# Shaping a minibinder against a Microlunatus oxidase family protein

The surface we are looking at is made of a short helix, neighbouring strands and the loops around them, with hydrophobic side chains lying among several arginines. It belongs to our target, a pyridoxamine 5'-phosphate oxidase family protein from Microlunatus, and a 78-residue minibinder covers it. Every structure and binding outcome here comes from computation, and none has been measured.

The target sequence: MVERHGRLDEMAVEACWDRLRAGIIGRVCWNTVDGPELLPVNYAVHKEHIVFRTSAYGPLADLKDPREVAFEIDEFDPVERSGWSVLVRGKARAVTRPDELIELRSGSGPEPWAAGSRNLVITITPRKVTGRVVAAHST

The starting binder: SFNEYYLTEEQKEILFEEGKKLVRGLVEKKGFSKESANDVIMMIKVVAYQLMEDYGLSEKLADNAFEIAAEAVEDVAQ

Structure prediction before any mutation:
Amino acid sequence: MVERHGRLDEMAVEACWDRLRAGIIGRVCWNTVDGPELLPVNYAVHKEHIVFRTSAYGPLADLKDPREVAFEIDEFDPVERSGWSVLVRGKARAVTRPDELIELRSGSGPEPWAAGSRNLVITITPRKVTGRVVAAHST
Amino acid sequence: SFNEYYLTEEQKEILFEEGKKLVRGLVEKKGFSKESANDVIMMIKVVAYQLMEDYGLSEKLADNAFEIAAEAVEDVAQ
Repeated sequence: MVERHGRLDEMAVEACWDRLRAGIIGRVCWNTVDGPELLPVNYAVHKEHIVFRTSAYGPLADLKDPREVAFEIDEFDPVERSGWSVLVRGKARAVTRPDELIELRSGSGPEPWAAGSRNLVITITPRKVTGRVVAAHST
Repeated sequence: SFNEYYLTEEQKEILFEEGKKLVRGLVEKKGFSKESANDVIMMIKVVAYQLMEDYGLSEKLADNAFEIAAEAVEDVAQ
């Protein structure tokens, strides 16, 4: 039996940003003393920064100390064997300056449930954005 | 000149009155809406961090600053 195989191509940077701007949930990965941690976040794109909000008392509060992180979004259709992924590598930090918070108000994404007013606003400044596309071949 | 460990009732009142002025500025000059839940939550953050910066409040007093900011937002919204 001959199966059709997908092709893995690099995604153009503009296409990566199109996918990032359209997305709602991504995954943040960062290093801890116990190894890497990875958690989902609701995010938005603001001026080519990834922005999300998280509890000041949860595990992502580690990002109050600026550090390198990875941020990833993807979509894959297992029936069609097609999909894509976008990886952002960059530095995360908390936003606490009043003037910066005011600027982010319209572009920082939804407030998380239950986090309340004390939630942290985290930004990721991208250093490198890469993407991959898997597409099924046609006959 | 604010205490590092606690706020007196007089200091809380000073911060509350200043917080209300800050809230009014956000509504009147920056277009924040008292009817928007997202705007209300963001105003509380902006006011709390501004009070901490303006009065040199330590992180140990952050919960107090946020509580006062929330009260100021609620009062101005009425």

Each step changes the parent sequence, meaning the best binder so far, and is compared with it.

## The second helix and the target's arginines

We begin with aspartate 39 to proline, methionine 42 to threonine and phenylalanine 66 to asparagine. Asp39 forms a salt bridge with the target's Arg105, Met42 rests on target Leu101 and Arg105, and Phe66 covers target Ser117 and Arg118. Predicted affinity decreases sharply, and no reliable binding position emerges. Proline may disrupt the binder's second helix, though any of the changes could contribute.

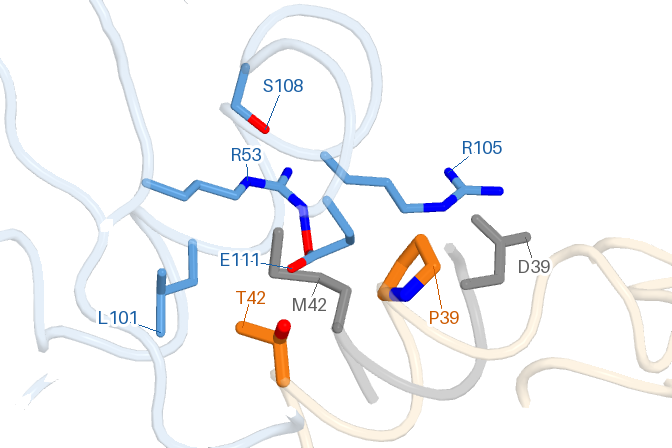
Methionine 42 to threonine and aspartate 39 to proline, laid onto the parent's pose, with old side chains gray, new ones orange and target residues, including Leu101 and Arg105, blue. These views use one predicted model apiece and draw its polar contacts as dashes; some don't hold up in repeat predictions, and the text doesn't count them.

Next come methionine 42 to tyrosine and phenylalanine 66 to aspartate, replacing the same contacts around target Leu101 and Arg118. Computed binding goes far down, leaving the complex uncertain. Adding polar groups at two packing sites may be too costly.

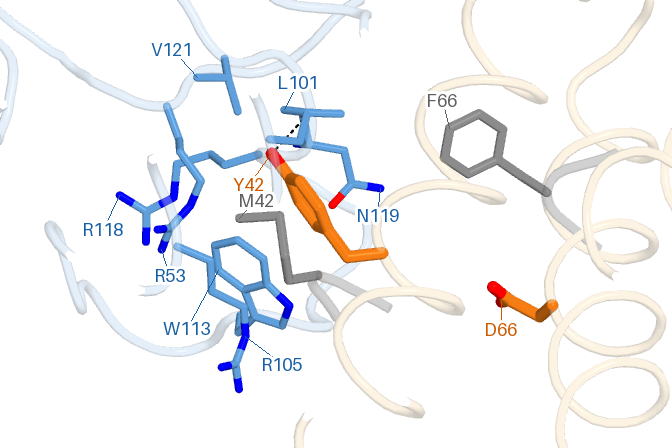
Methionine 42 to tyrosine and phenylalanine 66 to aspartate, with target Leu101, Arg105 and Arg118.

Now take isoleucine 41 to phenylalanine and methionine 42 to phenylalanine. Ile41 lies against target Glu111 and Ser117, and Met42 against Leu101 and Arg105. The pair outperforms in silico and enters the parent sequence. Phe41 meets target Arg53, Asn119 and Val121, while Phe42 keeps methionine's partners and adds Leu104, Ser108 and Val121. The rings probably fill the space between the target's helix and strands more fully.

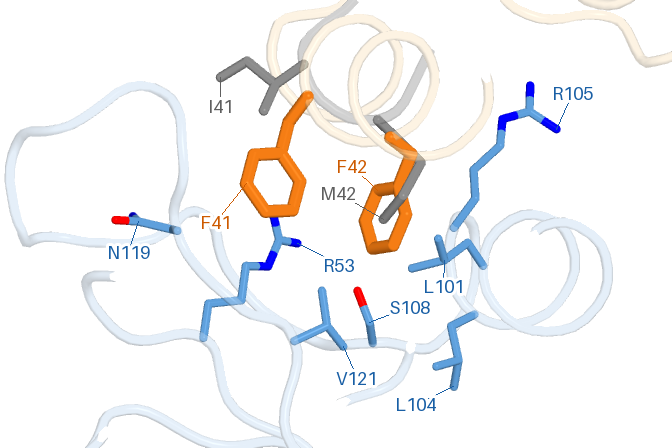
Isoleucine 41 and methionine 42, each to phenylalanine, with target Arg53, Leu101, Arg105 and Val121.

This step combines lysine 30 to tryptophan, aspartate 39 to arginine and phenylalanine 66 to glutamate. Lys30 has a backbone hydrogen bond to target Arg105, Asp39 pairs with that arginine, and Phe66 leans on target Arg118. The result is a large decrease in predicted affinity, with no dependable placement. Repulsion between the new arginine and Arg105 is one plausible cause.

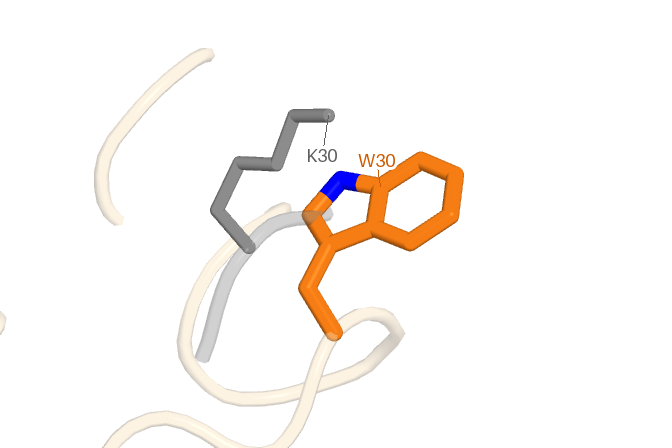
Lysine 30 to tryptophan on the parent's pose, with no target residue near enough to draw.

What about aspartate 63 to alanine with phenylalanine 66 to valine? Asp63 hydrogen bonds to target Tyr57 and pairs with Arg118, which Phe66 also touches. Computed binding holds about level, and the parent sequence stays. Ala63 only grazes Tyr57 and Val66 has no lasting contact, which suggests that these third-helix interactions are dispensable here.

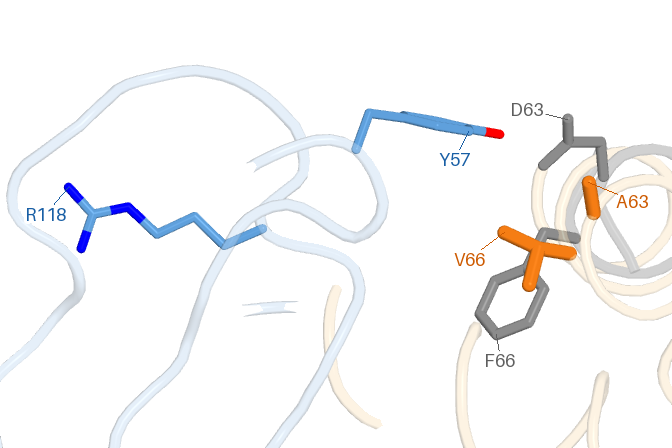
Aspartate 63 to alanine and phenylalanine 66 to valine, with target Tyr57 and Arg118.

Aspartate 39 to leucine and aspartate 63 to asparagine replace the partners of target Arg105 and Arg118, respectively. This variant underperforms heavily in silico and cannot be placed with confidence. Since position 63 has just tolerated losing its charge, suspicion falls mainly on position 39.

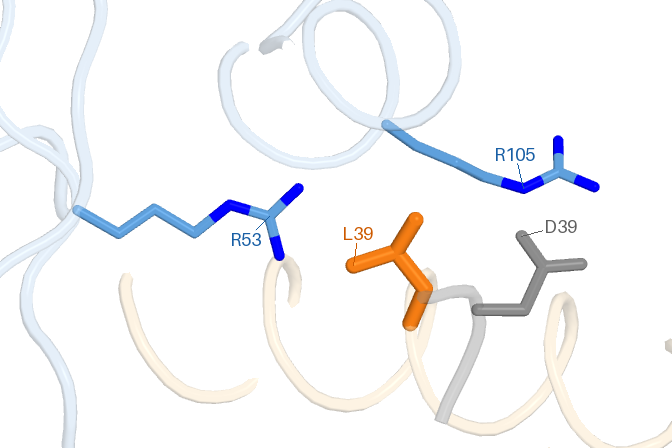
Aspartate 39 to leucine on the parent's pose, with target Arg53 and Arg105.

## The target's strands and the binder's periphery

We turn to glutamate 4 to serine, glutamate 35 to serine and lysine 45 to glutamine. Neither glutamate has a steady contact, while Lys45 touches target Leu101 and Val121 and bonds to the backbone of Asn119. Predicted affinity increases, and all three changes carry forward. The serines stay clear of the target, Gln45 keeps Leu101, and the binder's Glu59 gains a salt bridge to target Arg118. Removing a positive charge near an arginine-rich surface may help, but that effect is not isolated.

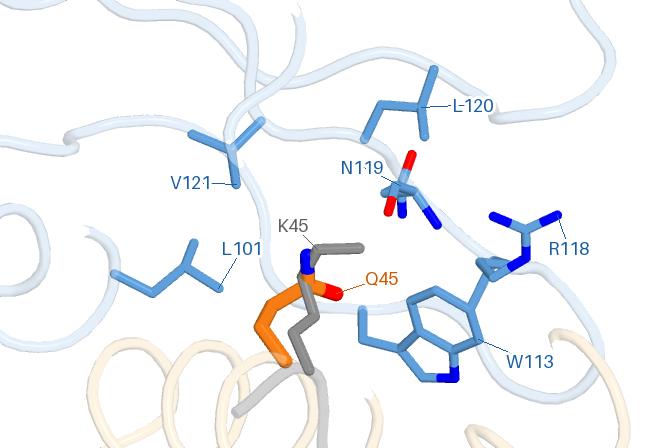
Lysine 45 to glutamine, with target Leu101, Asn119 and Val121.

Then we have phenylalanine 41 to isoleucine and phenylalanine 42 to methionine. The first ring touches target Arg53, Pro112, Asn119 and Val121, and the second spans the target helix and Val121. Computed binding goes down. Ile41 makes only glancing contact, and Met42 loses Leu104 and Val121, so thinner packing is the likely cost.

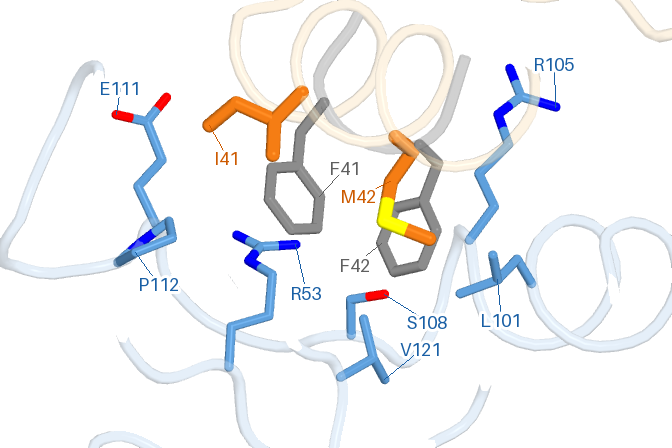
Phenylalanine 41 to isoleucine and phenylalanine 42 to methionine, with target Arg53, Leu101, Arg105 and Val121.

Tyrosine 5 to aspartate, asparagine 64 to glutamate and glutamate 67 to threonine all alter residues without a stable target contact. Predicted affinity is essentially unchanged, and the changes are set aside. The replacements also stay off the target, which probably explains the indifference.

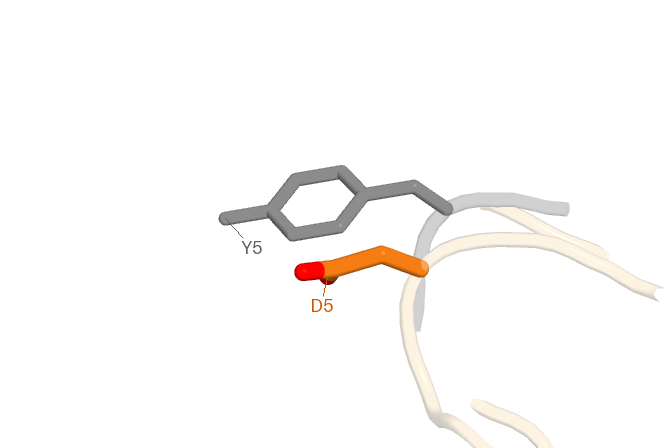
Tyrosine 5 to aspartate, with no target residue close enough to show.

Consider phenylalanine 41 to isoleucine with glutamate 59 to arginine. Phe41 sits over the target's strands, and Glu59 pairs with target Lys64 and Arg118. The variant underperforms in silico. Ile41 makes no steady contact, and Arg59 pairs with target Asp65 instead. Both returns to isoleucine accompany a decline, hinting that the ring matters.

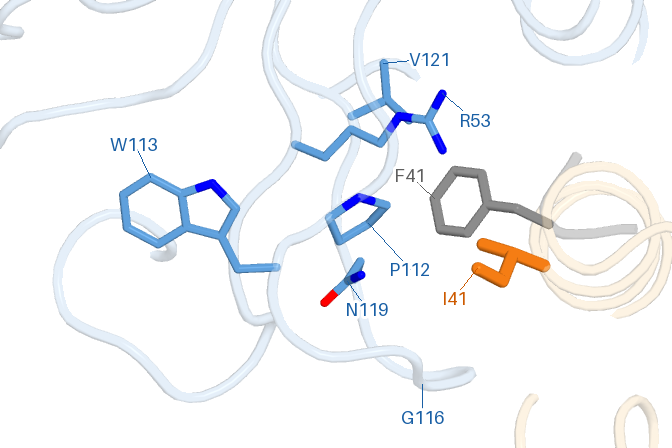
Phenylalanine 41 to isoleucine, with target Arg53, Pro112, Asn119 and Val121.

Here the changes are glycine 31 to methionine and phenylalanine 41 to tyrosine. Gly31, in a binder loop, bonds through its backbone to target Arg105, while Phe41 covers target Arg53 and Val121. Computed binding goes down steeply. Met31 keeps the bond and reaches target Ile102, but the binder's Leu26 loses Ile102, and Tyr41 merely brushes Arg53 and Asn119. The hydroxyl may fit poorly, or the loop may need glycine's flexibility.

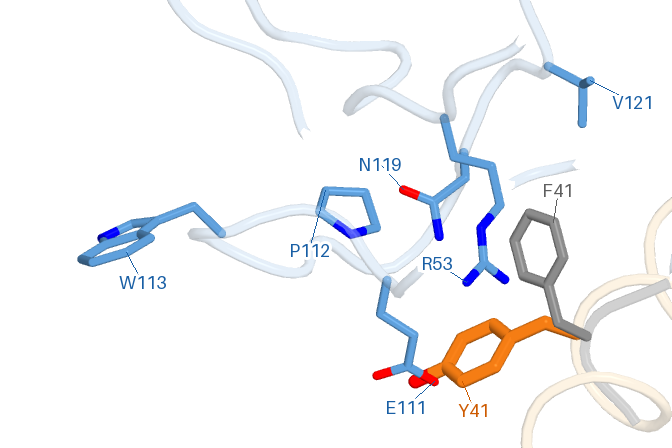
Phenylalanine 41 to tyrosine, with target Arg53, Glu111, Asn119 and Val121.

Another step joins phenylalanine 32 to histidine, phenylalanine 41 to tyrosine and glutamate 53 to aspartate. Phe32 rests on target Ile102 and Arg105, Phe41 lies on the strands, and the binder's Glu53 skims target Pro98. Predicted affinity decreases greatly, with no convincing arrangement of the complex. Making both rings more polar may weaken two hydrophobic contacts at once.

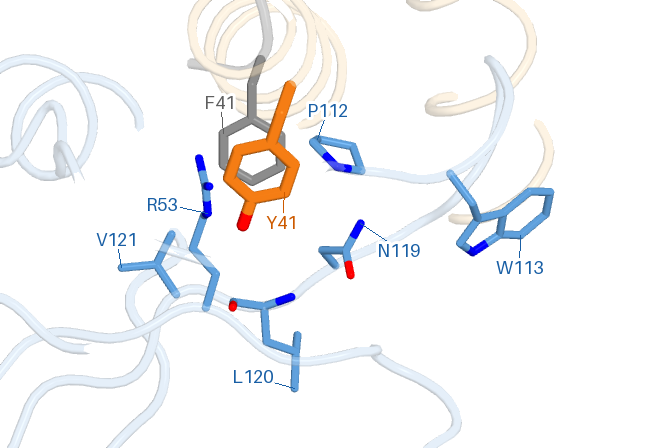
Phenylalanine 41 to tyrosine, with target Arg53, Pro112, Trp113 and Val121.

## The target's helix and flanking loops

Now we try phenylalanine 42 to valine and glutamine 45 to asparagine. Phe42 touches target Leu101, Leu104, Arg105, Ser108 and Val121, and Gln45 touches Leu101. Computed binding goes up, and this becomes the parent sequence. Val42 retains only Arg105, while Asn45 lightly touches target Leu101 and Asn119. These reduced contacts do not explain the gain, but position 42 evidently can do without a ring.

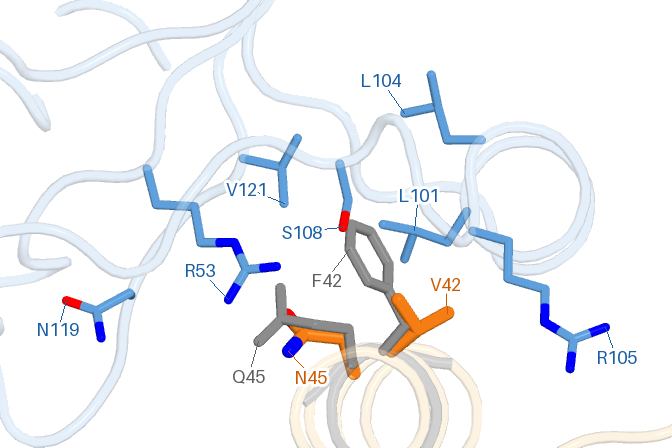
Phenylalanine 42 to valine and glutamine 45 to asparagine, with target Leu101, Arg105 and Asn119.

Valine 46 to phenylalanine comes with phenylalanine 66 to alanine. Val46 nestles among target Pro98, Leu101 and Ile102, and Phe66 lies on target Arg118. In silico, the pair underperforms by a wide margin and finds no trustworthy binding position. Since a smaller residue at 66 has been tolerated, crowding at 46 seems the likelier cause.

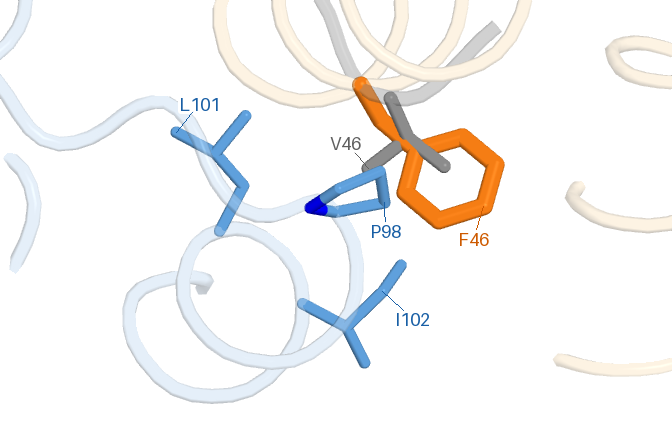
Valine 46 to phenylalanine, with target Pro98, Leu101 and Ile102.

Next are aspartate 39 to arginine and asparagine 45 to phenylalanine. Asp39 still pairs with target Arg105, and Asn45 grazes target Leu101 and Asn119. Predicted affinity decreases markedly, and the binder's placement is unresolved. Charge reversal is again a suspect, although the bulky ring could also interfere.

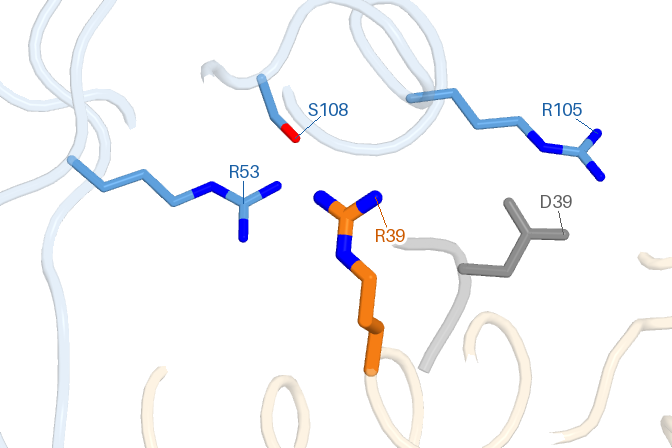
Aspartate 39 to arginine on the parent's pose, with target Arg53, Arg105 and Ser108.

With valine 46 to tryptophan and aspartate 63 to methionine, we alter the contact with target Pro98, Leu101 and Ile102 and the links to Tyr57 and Arg118. Computed binding goes far down, without a credible complex. Tryptophan is probably too large for the space valine occupies.

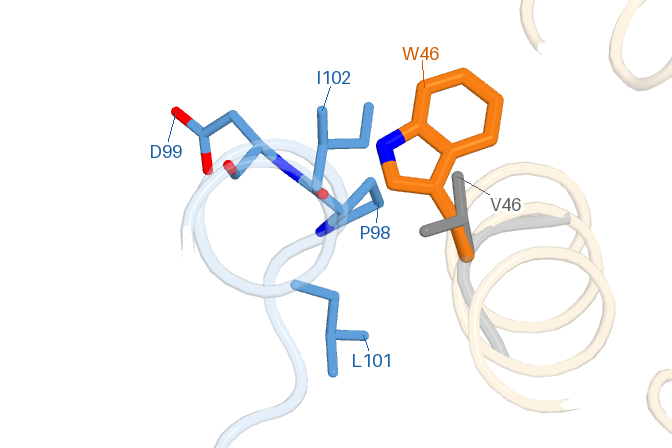
Valine 46 to tryptophan on the parent's pose, with target Pro98, Asp99, Leu101 and Ile102.

Take glycine 31 to asparagine, phenylalanine 41 to leucine and valine 46 to leucine. Gly31 bonds to target Arg105, Phe41 covers target Arg53 and Val121, and Val46 sits against the target helix. The combination underperforms strongly in silico. Asn31 keeps the bond and Leu41 still reaches the strands, but the binder shifts, and its Leu26, Phe32 and Leu46 all lack contact with target Ile102. The longer side chain at 46 may push it out of register.

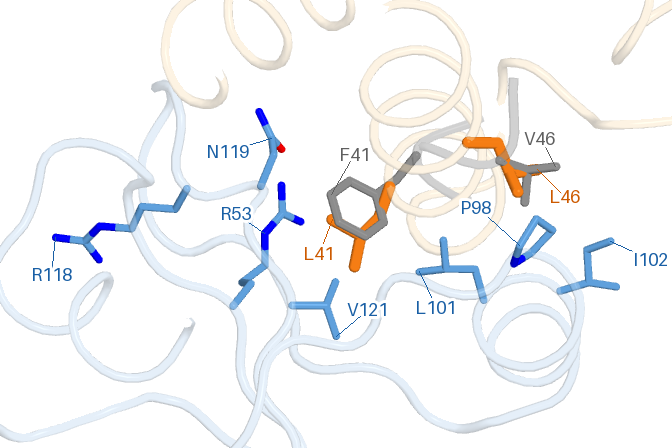
Phenylalanine 41 and valine 46, each to leucine, with target Arg53, Pro98, Ile102 and Val121.

We move to serine 33 to aspartate, aspartate 63 to serine and phenylalanine 66 to tyrosine. Ser33 skims target Arg105, Asp63 engages target Tyr57 and Arg118, and Phe66 rests on Arg118. There is a large decrease in predicted affinity. Yet Asp33 still skims Arg105, Ser63 bonds to Tyr57, and Tyr66 keeps Arg118 while bonding to the backbone of target Ser117. The salt bridge at 63 disappears, as does a bond from the binder's Asn38 to target Ser108, but the contacts hardly explain so large a drop.

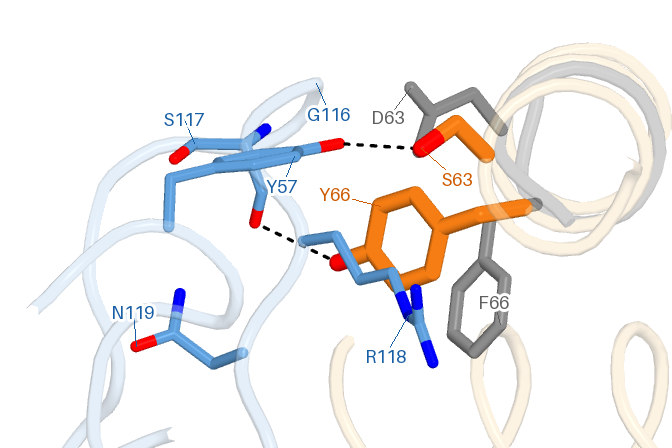
Aspartate 63 to serine and phenylalanine 66 to tyrosine, with target Tyr57, Ser117 and Arg118.

Phenylalanine 32 to tryptophan and valine 46 to leucine change two residues that share the target's Ile102. Computed binding goes down a long way. Both replacements keep their partners, but the binder moves: its Leu26 leaves Ile102, and its Lys30 and Gly31 lose their backbone bonds to target Arg105. Extra bulk probably displaces the loop.

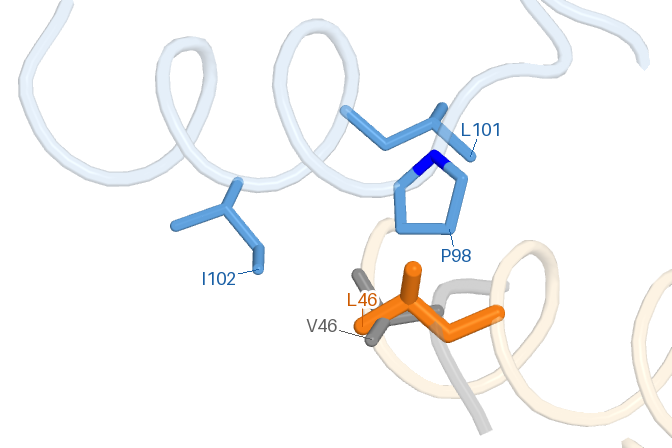
Valine 46 to leucine, with target Pro98, Leu101 and Ile102.

## The whole interface

The best design overall is the parent sequence that acquired Val42 and Asn45: SFNSYYLTEEQKEILFEEGKKLVRGLVEKKGFSKSSANDVFVMINVVAYQLMEDYGLSEKLADNAFEIAAEAVEDVAQ

It also carries Ser4, Ser35 and Phe41. It far outperforms the starting binder in silico, and its interface is predicted with confidence.

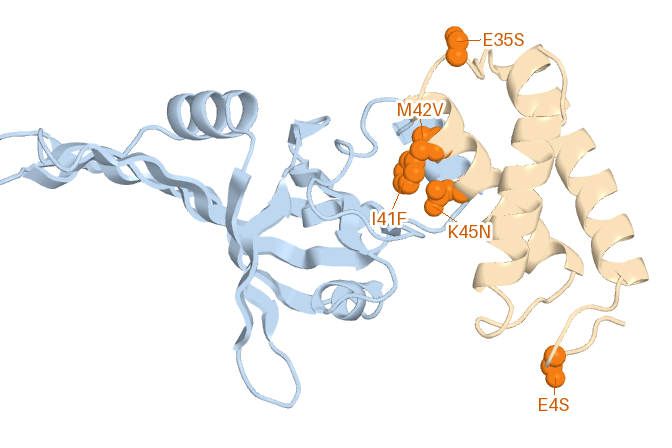
The whole final complex, with the target pale blue, the binder pale orange and side chains that differ from the start as orange spheres.

So what does this target want? Along its helix, the predictions favor a close hydrophobic fit, with the binder's Leu26 and Phe32 on target Ile102, and the binder's Val46 and Tyr49 on target Pro98 and Leu101. They favor keeping position 46 small, since every variant that enlarges it fares much worse, though always alongside other changes.

Around target Arg105, they favor aspartate at binder position 39 and a loop that presents the backbone of Lys30 and Gly31. Over target Arg53 and Val121, they favor phenylalanine at binder position 41, ahead of variants carrying isoleucine, leucine or tyrosine. A compact valine at 42 with a neutral asparagine at 45 is the best pairing modelled.

The binder's Asp63 and Phe66 give mixed evidence, as alanine and valine together are tolerated but no variant there improves predicted binding. Above all, the predictions argue against losing the negative charge at 39, adding polarity to the ring at 41, or forcing more bulk against the target's helix at 46.